Nanobody substitutions against a Brevundimonas RelE/ParE toxin

The target is a type II toxin-antitoxin system RelE/ParE family toxin from Brevundimonas.

Target sequence: MRIRLSPDAIQDRRRVIAFLQNVNPNAARRASQTIIGAIAQLAQTPLMGIDLDGLRHLYIRFGDSGYVVQYRVDADTVFVARIFHAREER

Starting nanobody, numbered sequentially along the chain: QVQLVESGGGLVQPGGSLRLSCAASGFTFSSYLMGWFRQDPGKEREFVAALFAGGSLTAYADSVKGRFTISRDNAKNTLYLQMNNPKPEDTAVYYCARVRTYIGGASAELYGYWGQGTQVTVSS

Predicted structure:
Amino acid sequence: MRIRLSPDAIQDRRRVIAFLQNVNPNAARRASQTIIGAIAQLAQTPLMGIDLDGLRHLYIRFGDSGYVVQYRVDADTVFVARIFHAREER
Amino acid sequence: QVQLVESGGGLVQPGGSLRLSCAASGFTFSSYLMGWFRQDPGKEREFVAALFAGGSLTAYADSVKGRFTISRDNAKNTLYLQMNNPKPEDTAVYYCARVRTYIGGASAELYGYWGQGTQVTVSS
């Protein structure tokens, strides 16, 4: 499966990492790598996320918190729509 | 050694309620994403609900959304599934699960530790 990040998802990744960068730059690097690695696994296992009203959610543990990747699957492509820090829950 | 032990299953009337518990030991409970799955005989395990490590983020299968609530008590190392307004199609063996590594989702393959299961039977 091909993976594409939306413009919003690219900005989201920067935003969620920037939150950690201010207090622990090494953790921010590991978080970025963890997010990239988790998204890459969708190429092999695209349906592993939880389907919530047509938008799939992948949950990523990091330290005491984590991240959520929102994506959808078309015929040959995984489209990553958004990336949130777990504490951005509404 | 990671251990997960479900309890609270049994017979329940449609429209009633039942609360499942999962006692966890052998790991730092508050640090891991946990989930509930269920299984009919002859079928694969089906995702029911997930709870993020901090306890503030939850996700539910569409079939249970609005009726079931996942929660946890870190002081007791216990995960819960509150089953309100159960339906006959909710009859299954319910399993508590912990993620294998760091990714959580609806695929059972993401979970590396499982309880023995507890039977829930919703009378028709």

All structures and binding effects described here are predicted by computation, and none has been measured.

Trial 1. Y102F, in CDR3, ranks far lower than the starting design, which remains the parent. Binder Y102 lies against target T34, I60 and R61 and pairs its backbone with that of R61, whereas the variant cannot be placed with confidence. Only the hydroxyl is removed, so it appears to matter, although the parent's contacts do not show why.

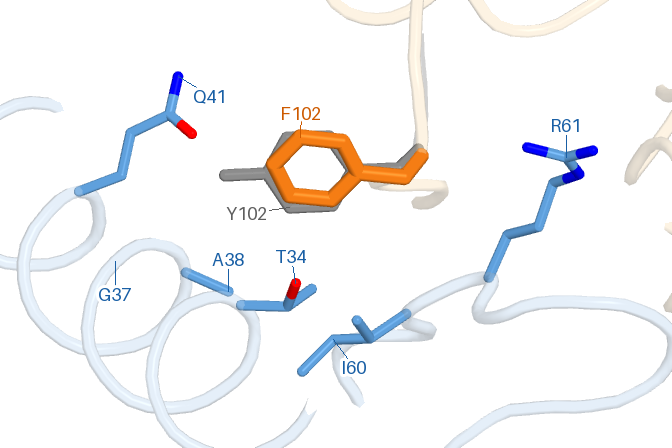
Y102F, with the old side chain in gray, the new one in orange and target residues including T34, Q41, I60 and R61 in blue. Throughout, dashed lines are the polar contacts of just the one model drawn; the description keeps to bonds found in a majority of the models.

Trial 2. S31H, in CDR1, comes out behind in the prediction. The parent has a backbone hydrogen bond from S31 to target R61, and the variant has no reliable pose. A bulky imidazole may fit poorly where serine sits.

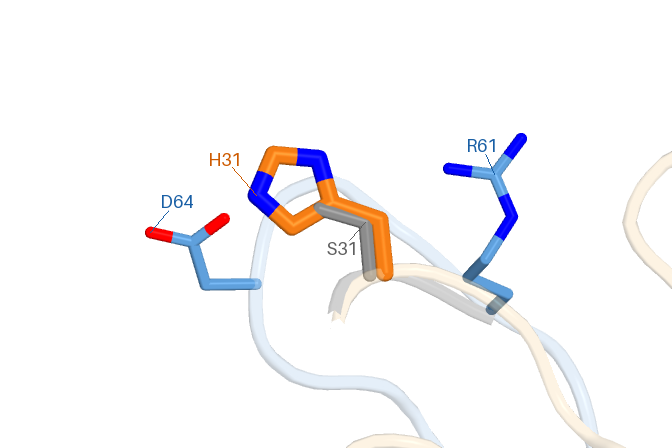
S31H beside target R61 and D64.

Trial 3. L57A/Y102T is far inferior by the score. In the parent, CDR2 residue L57 touches target Y59, A86 and E89, while binder Y102 covers the patch around target I60. Shrinking both side chains probably strips away packing, but the variant's placement is uncertain and the two effects cannot be separated.

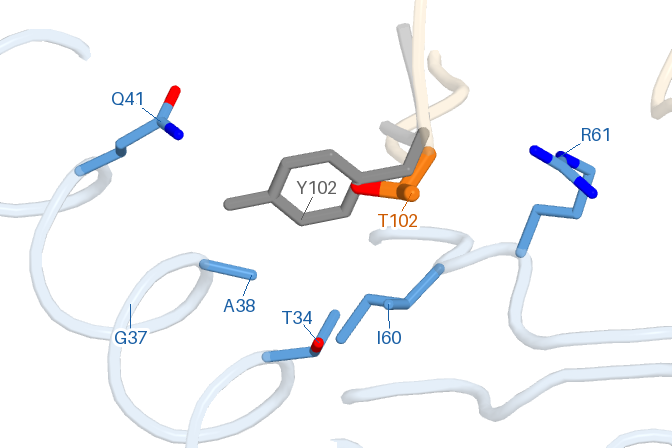
Y102T among target T34, Q41, I60 and R61.

Trial 4. With F52I/G104L, predicted affinity is lower. Binder F52, in CDR2, rests on target Y59, S65, G66 and A86, and G104, in CDR3, pairs its backbone with target Y59. No dependable complex emerges, which could reflect loss of the aromatic ring, crowding where the backbones meet, or both.

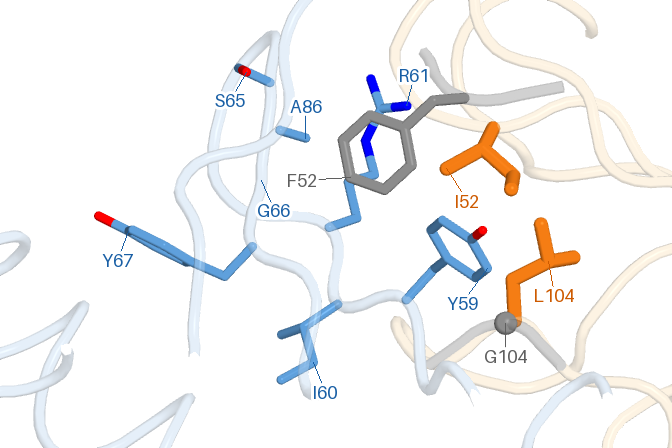
F52I/G104L with target Y59, R61, S65, G66 and A86.

Trial 5. S107L, in CDR3, ranks much lower. The parent's serine both touches target M48 and forms a main-chain hydrogen bond with it. The variant has no convincing binding mode, and leucine may be too large for such a close approach.

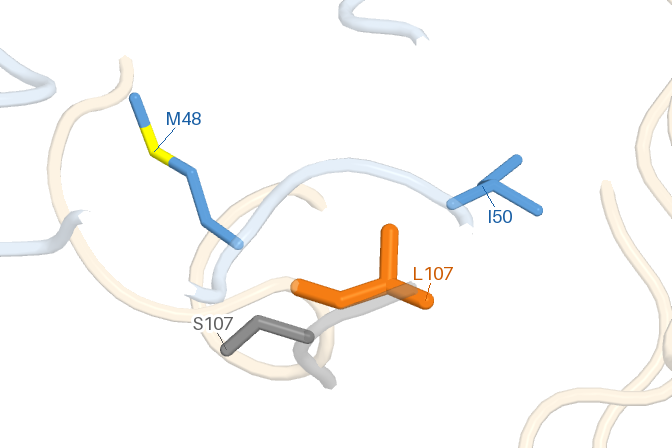
S107L laid onto the parent's pose, near target M48 and I50.

Trial 6. Y102F/G105Y falls far behind in the prediction. Binder G105 only grazes target M48 and I50, and a tyrosine there might distort CDR3. However, the variant cannot be positioned reliably, and Y102F alone already causes a large drop, so the effect of G105Y is unresolved.

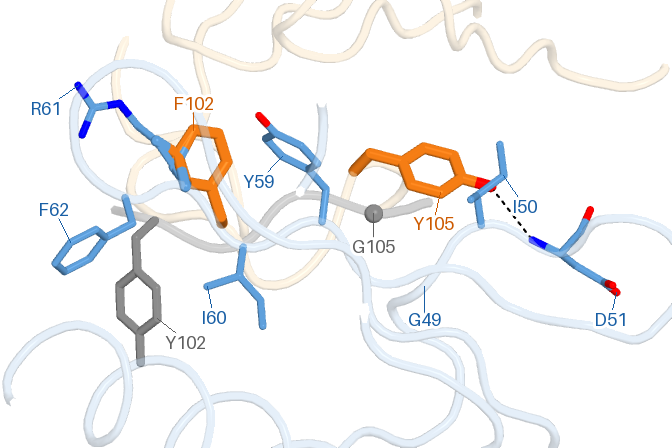
Y102F/G105Y with target G49, I50, Y59, I60 and R61.

Trial 7. Y32L, in CDR1, ranks far higher and becomes the parent. Leucine keeps the tyrosine's packing against target R61, and neighbouring binder L33 now reaches that arginine too. Meanwhile, binder S31 loses its hydrogen bond to it and binder Y102 no longer packs against it. The smaller aliphatic side chain may let CDR1 settle better around the arginine's hydrocarbon stem.

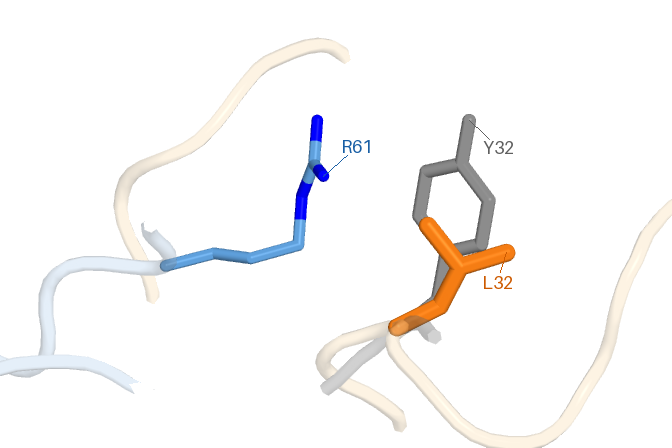
Y32L next to target R61.

Trial 8. S107L, now on the Y32L parent, is much inferior by the score. Binder S107 still touches target M48, and the leucine variant again lacks a trustworthy pose. This parent shows no hydrogen bond at that position, so bulk seems a likelier cause than loss of the bond.

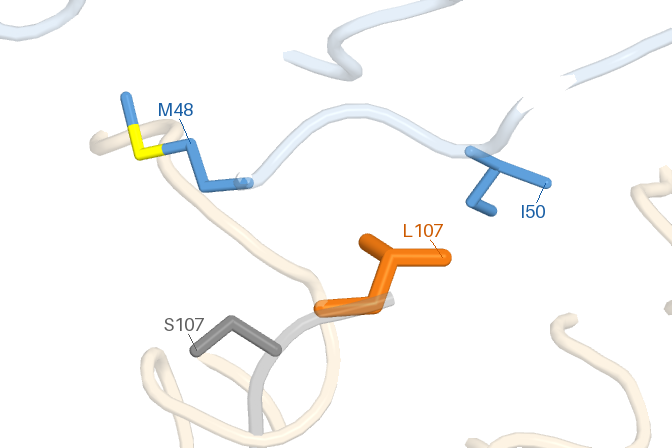
S107L overlaid on the parent's pose, with target M48 and I50.

Trial 9. For F52L/L110F, predicted affinity is much lower. In the parent, F52 contacts target I50 and Y59, and CDR3 residue L110 contacts target M48. Both positions stay hydrophobic, which suggests that shape matters, but the variant's arrangement is uncertain and neither substitution can be singled out.

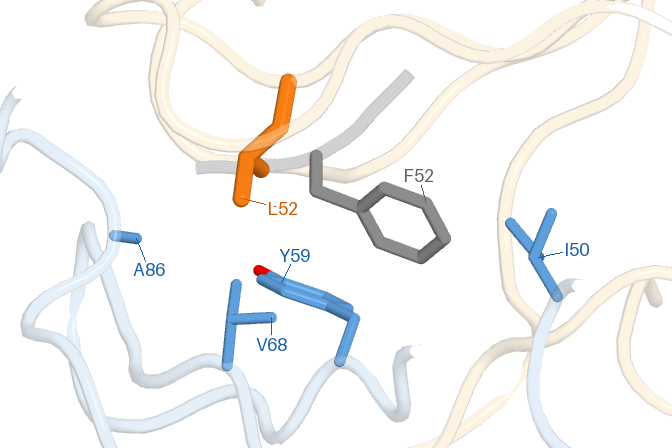
F52L near target I50, Y59, V68 and A86.

Trial 10. L57G/A106P ranks far below the parent. Binder L57 lies against target Y59 and E89, while A106, in CDR3, touches target I50 and pairs with the backbone of target M48. Glycine removes a side chain, and proline removes an amide hydrogen and constrains the loop. Either could explain why no well-defined complex is predicted.

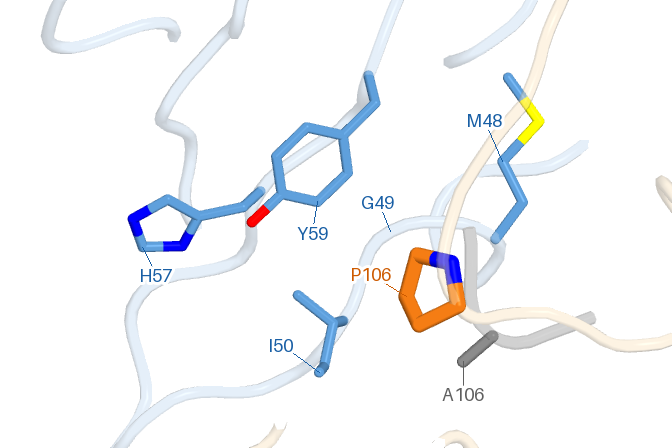
A106P beside target M48, G49, I50 and Y59.

Trial 11. F52W is inferior by the score. Tryptophan keeps the contact with target Y59 but trades target I50 for I60, R61 and S65. Elsewhere, binder L33 loses target R61 and binder L57 loses target Y59. The larger ring seems to gain its reach at the expense of its neighbours.

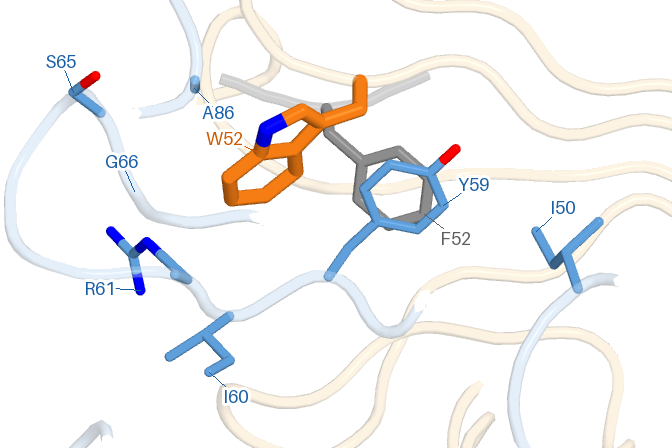
F52W among target I50, Y59, I60, R61 and S65.

Trial 12. L33F/L57R comes out ahead in the prediction, and both substitutions are carried forward. In CDR1, F33 retains leucine's contact with target Y59 but not with R61. Binder R57 also stays on target Y59, exchanges E89 for V68, and hydrogen-bonds to the backbones of target A86 and E88. Arginine's long stem and donor-rich tip plausibly suit this site despite the nearby positive charge of target R90, though the gain belongs to the pair.

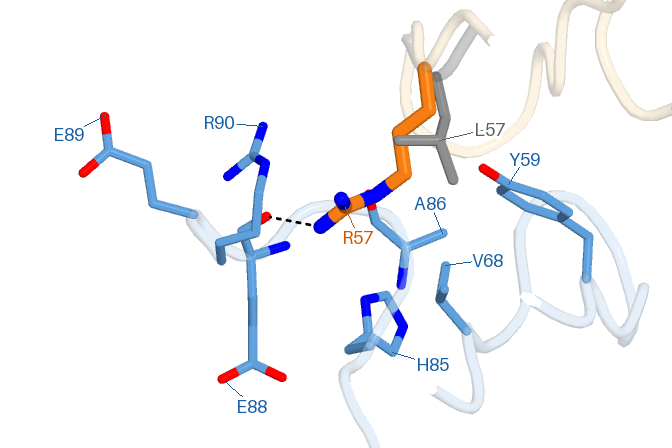
L57R with target Y59, V68, A86, E88 and R90.

Trial 13. S107L, on the Y32L/L33F/L57R parent, gives a far lower predicted affinity. Serine's contact with target M48 once more gives way to an uncertain pose. The changes in CDR1 and CDR2 apparently leave this CDR3 position no more tolerant of leucine.

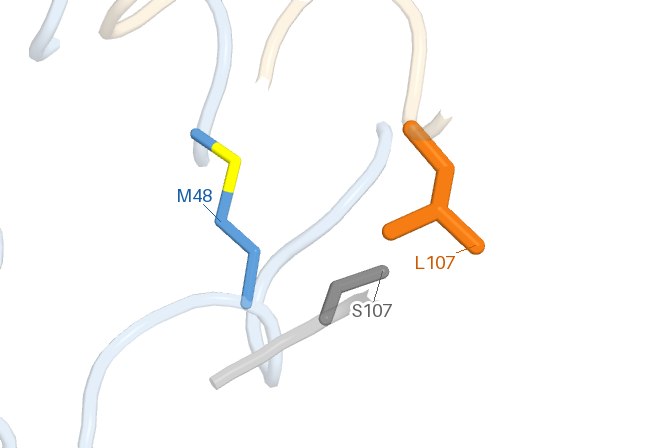
S107L superimposed on the parent's pose, beside target M48.

Trial 14. F33L/Y102R ranks much lower. The restored leucine still touches target Y59. Binder R102 keeps the contact with target T34 and the backbone pairing with target R61, and now packs against R61, but it loses tyrosine's packing on target A38 and I60 and its hydrogen bond to Q41. Binder T101 gains a backbone hydrogen bond to target R61, while binder I103 loses target M48. Backbone pairing thus seems insufficient without the tyrosine side chain, although the reversion may share the blame.

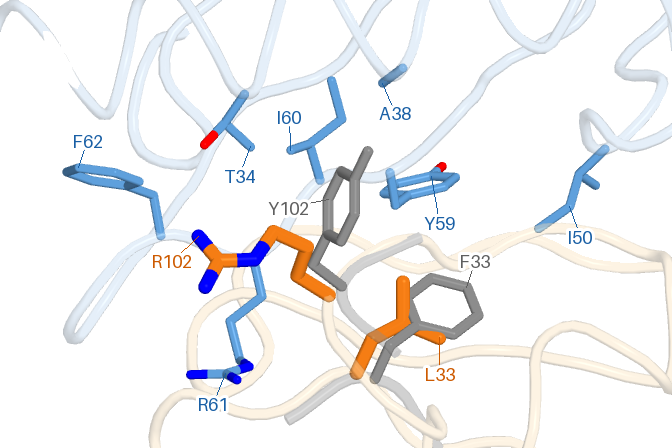
F33L/Y102R with target T34, A38, Y59, I60 and R61.

Trial 15. A106S comes out far behind in the prediction. Serine preserves alanine's contacts with target M48 and I50 and adds a hydrogen bond to the backbone of target G49. The pose shifts, however, and the hydrogen bonds from binder R57 to target E88 and from binder Y102 to target Q41 disappear. These losses appear to outweigh both the new bond and the separation of binder D62 from the like-charged target D53.

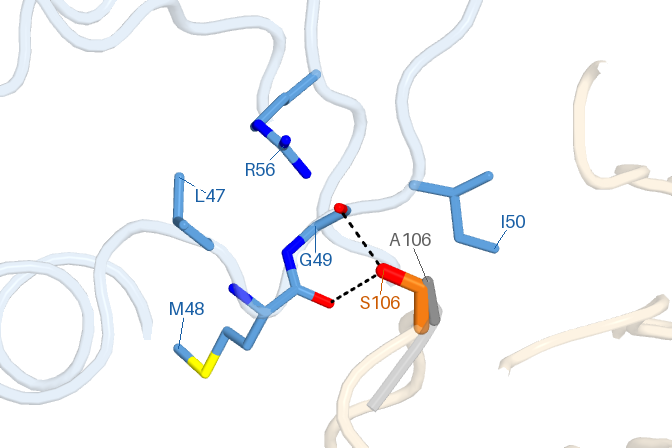
A106S near target M48, G49 and I50.

Trial 16. G55S/A108P is superior by the score and becomes the parent. In CDR2, G55 only brushes target A86 and R87, whereas serine packs against A86. Binder position 108, in CDR3, has no persistent target contact as either alanine or proline. The added packing or a stiffer loop could be responsible, as neither substitution is tested alone.

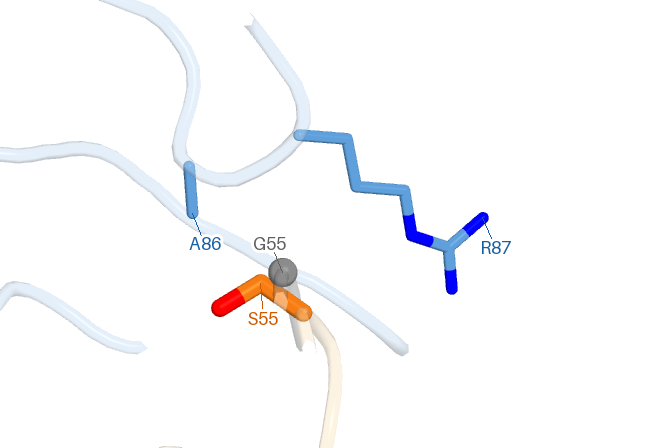
G55S beside target A86 and R87.

Trial 17. G105L ranks far lower. The parent's glycine makes only glancing contact with target M48 and I50, yet the leucine variant has no reliable placement. As G105Y also left open, this part of CDR3 may need glycine's small size or backbone freedom.

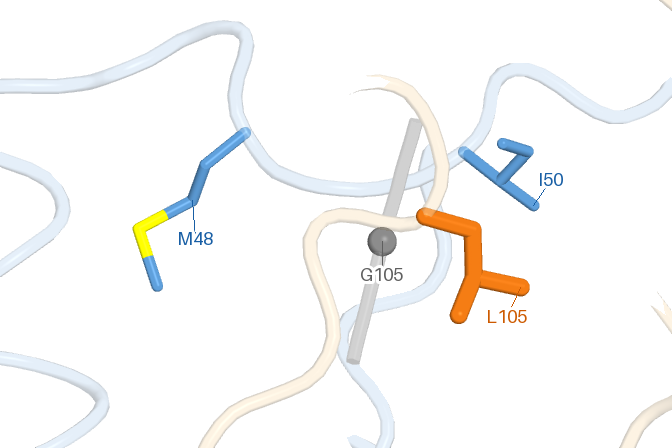
G105L near target M48 and I50.

The best design is that of trial 16, Y32L/L33F/G55S/L57R/A108P. It ranks far higher than the starting nanobody, and its interface is predicted with confidence.

Final sequence: QVQLVESGGGLVQPGGSLRLSCAASGFTFSSLFMGWFRQDPGKEREFVAALFAGSSRTAYADSVKGRFTISRDNAKNTLYLQMNNPKPEDTAVYYCARVRTYIGGASPELYGYWGQGTQVTVSS

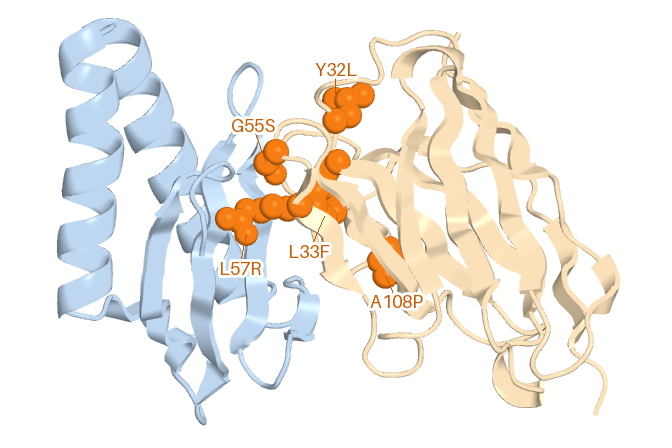
The whole final complex, with the target in pale blue, the binder in pale orange and the side chains that differ from the start as orange spheres.

Against this target, the predictions favor a CDR3 that pairs backbone to backbone, with binder Y102, G104 and A106 meeting target R61, Y59 and M48, respectively. Tyrosine is preferred at 102, where it packs against target T34 and I60 and hydrogen-bonds to Q41. Binder positions 104 to 107 do best as the small residues they start with, while aliphatic I103 and L110 cover target M48.

Around this core, the predictions favor binder L32 against target R61, the clearest gain from a single substitution, and phenylalanine at binder position 52 against target Y59. Binder F33 with R57, and S55 with P108, are supported only as pairs, with R57 and S55 engaging the target loop around A86. The framework contributes F47 against target I50 and a salt bridge from K65 to target D53, though neither is varied.

The predictions disfavor replacing binder Y102, placing leucine at 105 or 107, and enlarging S31 to histidine or F52 to tryptophan. They also disfavor serine at 106, where an extra hydrogen bond comes with a shifted pose and lost bonds elsewhere.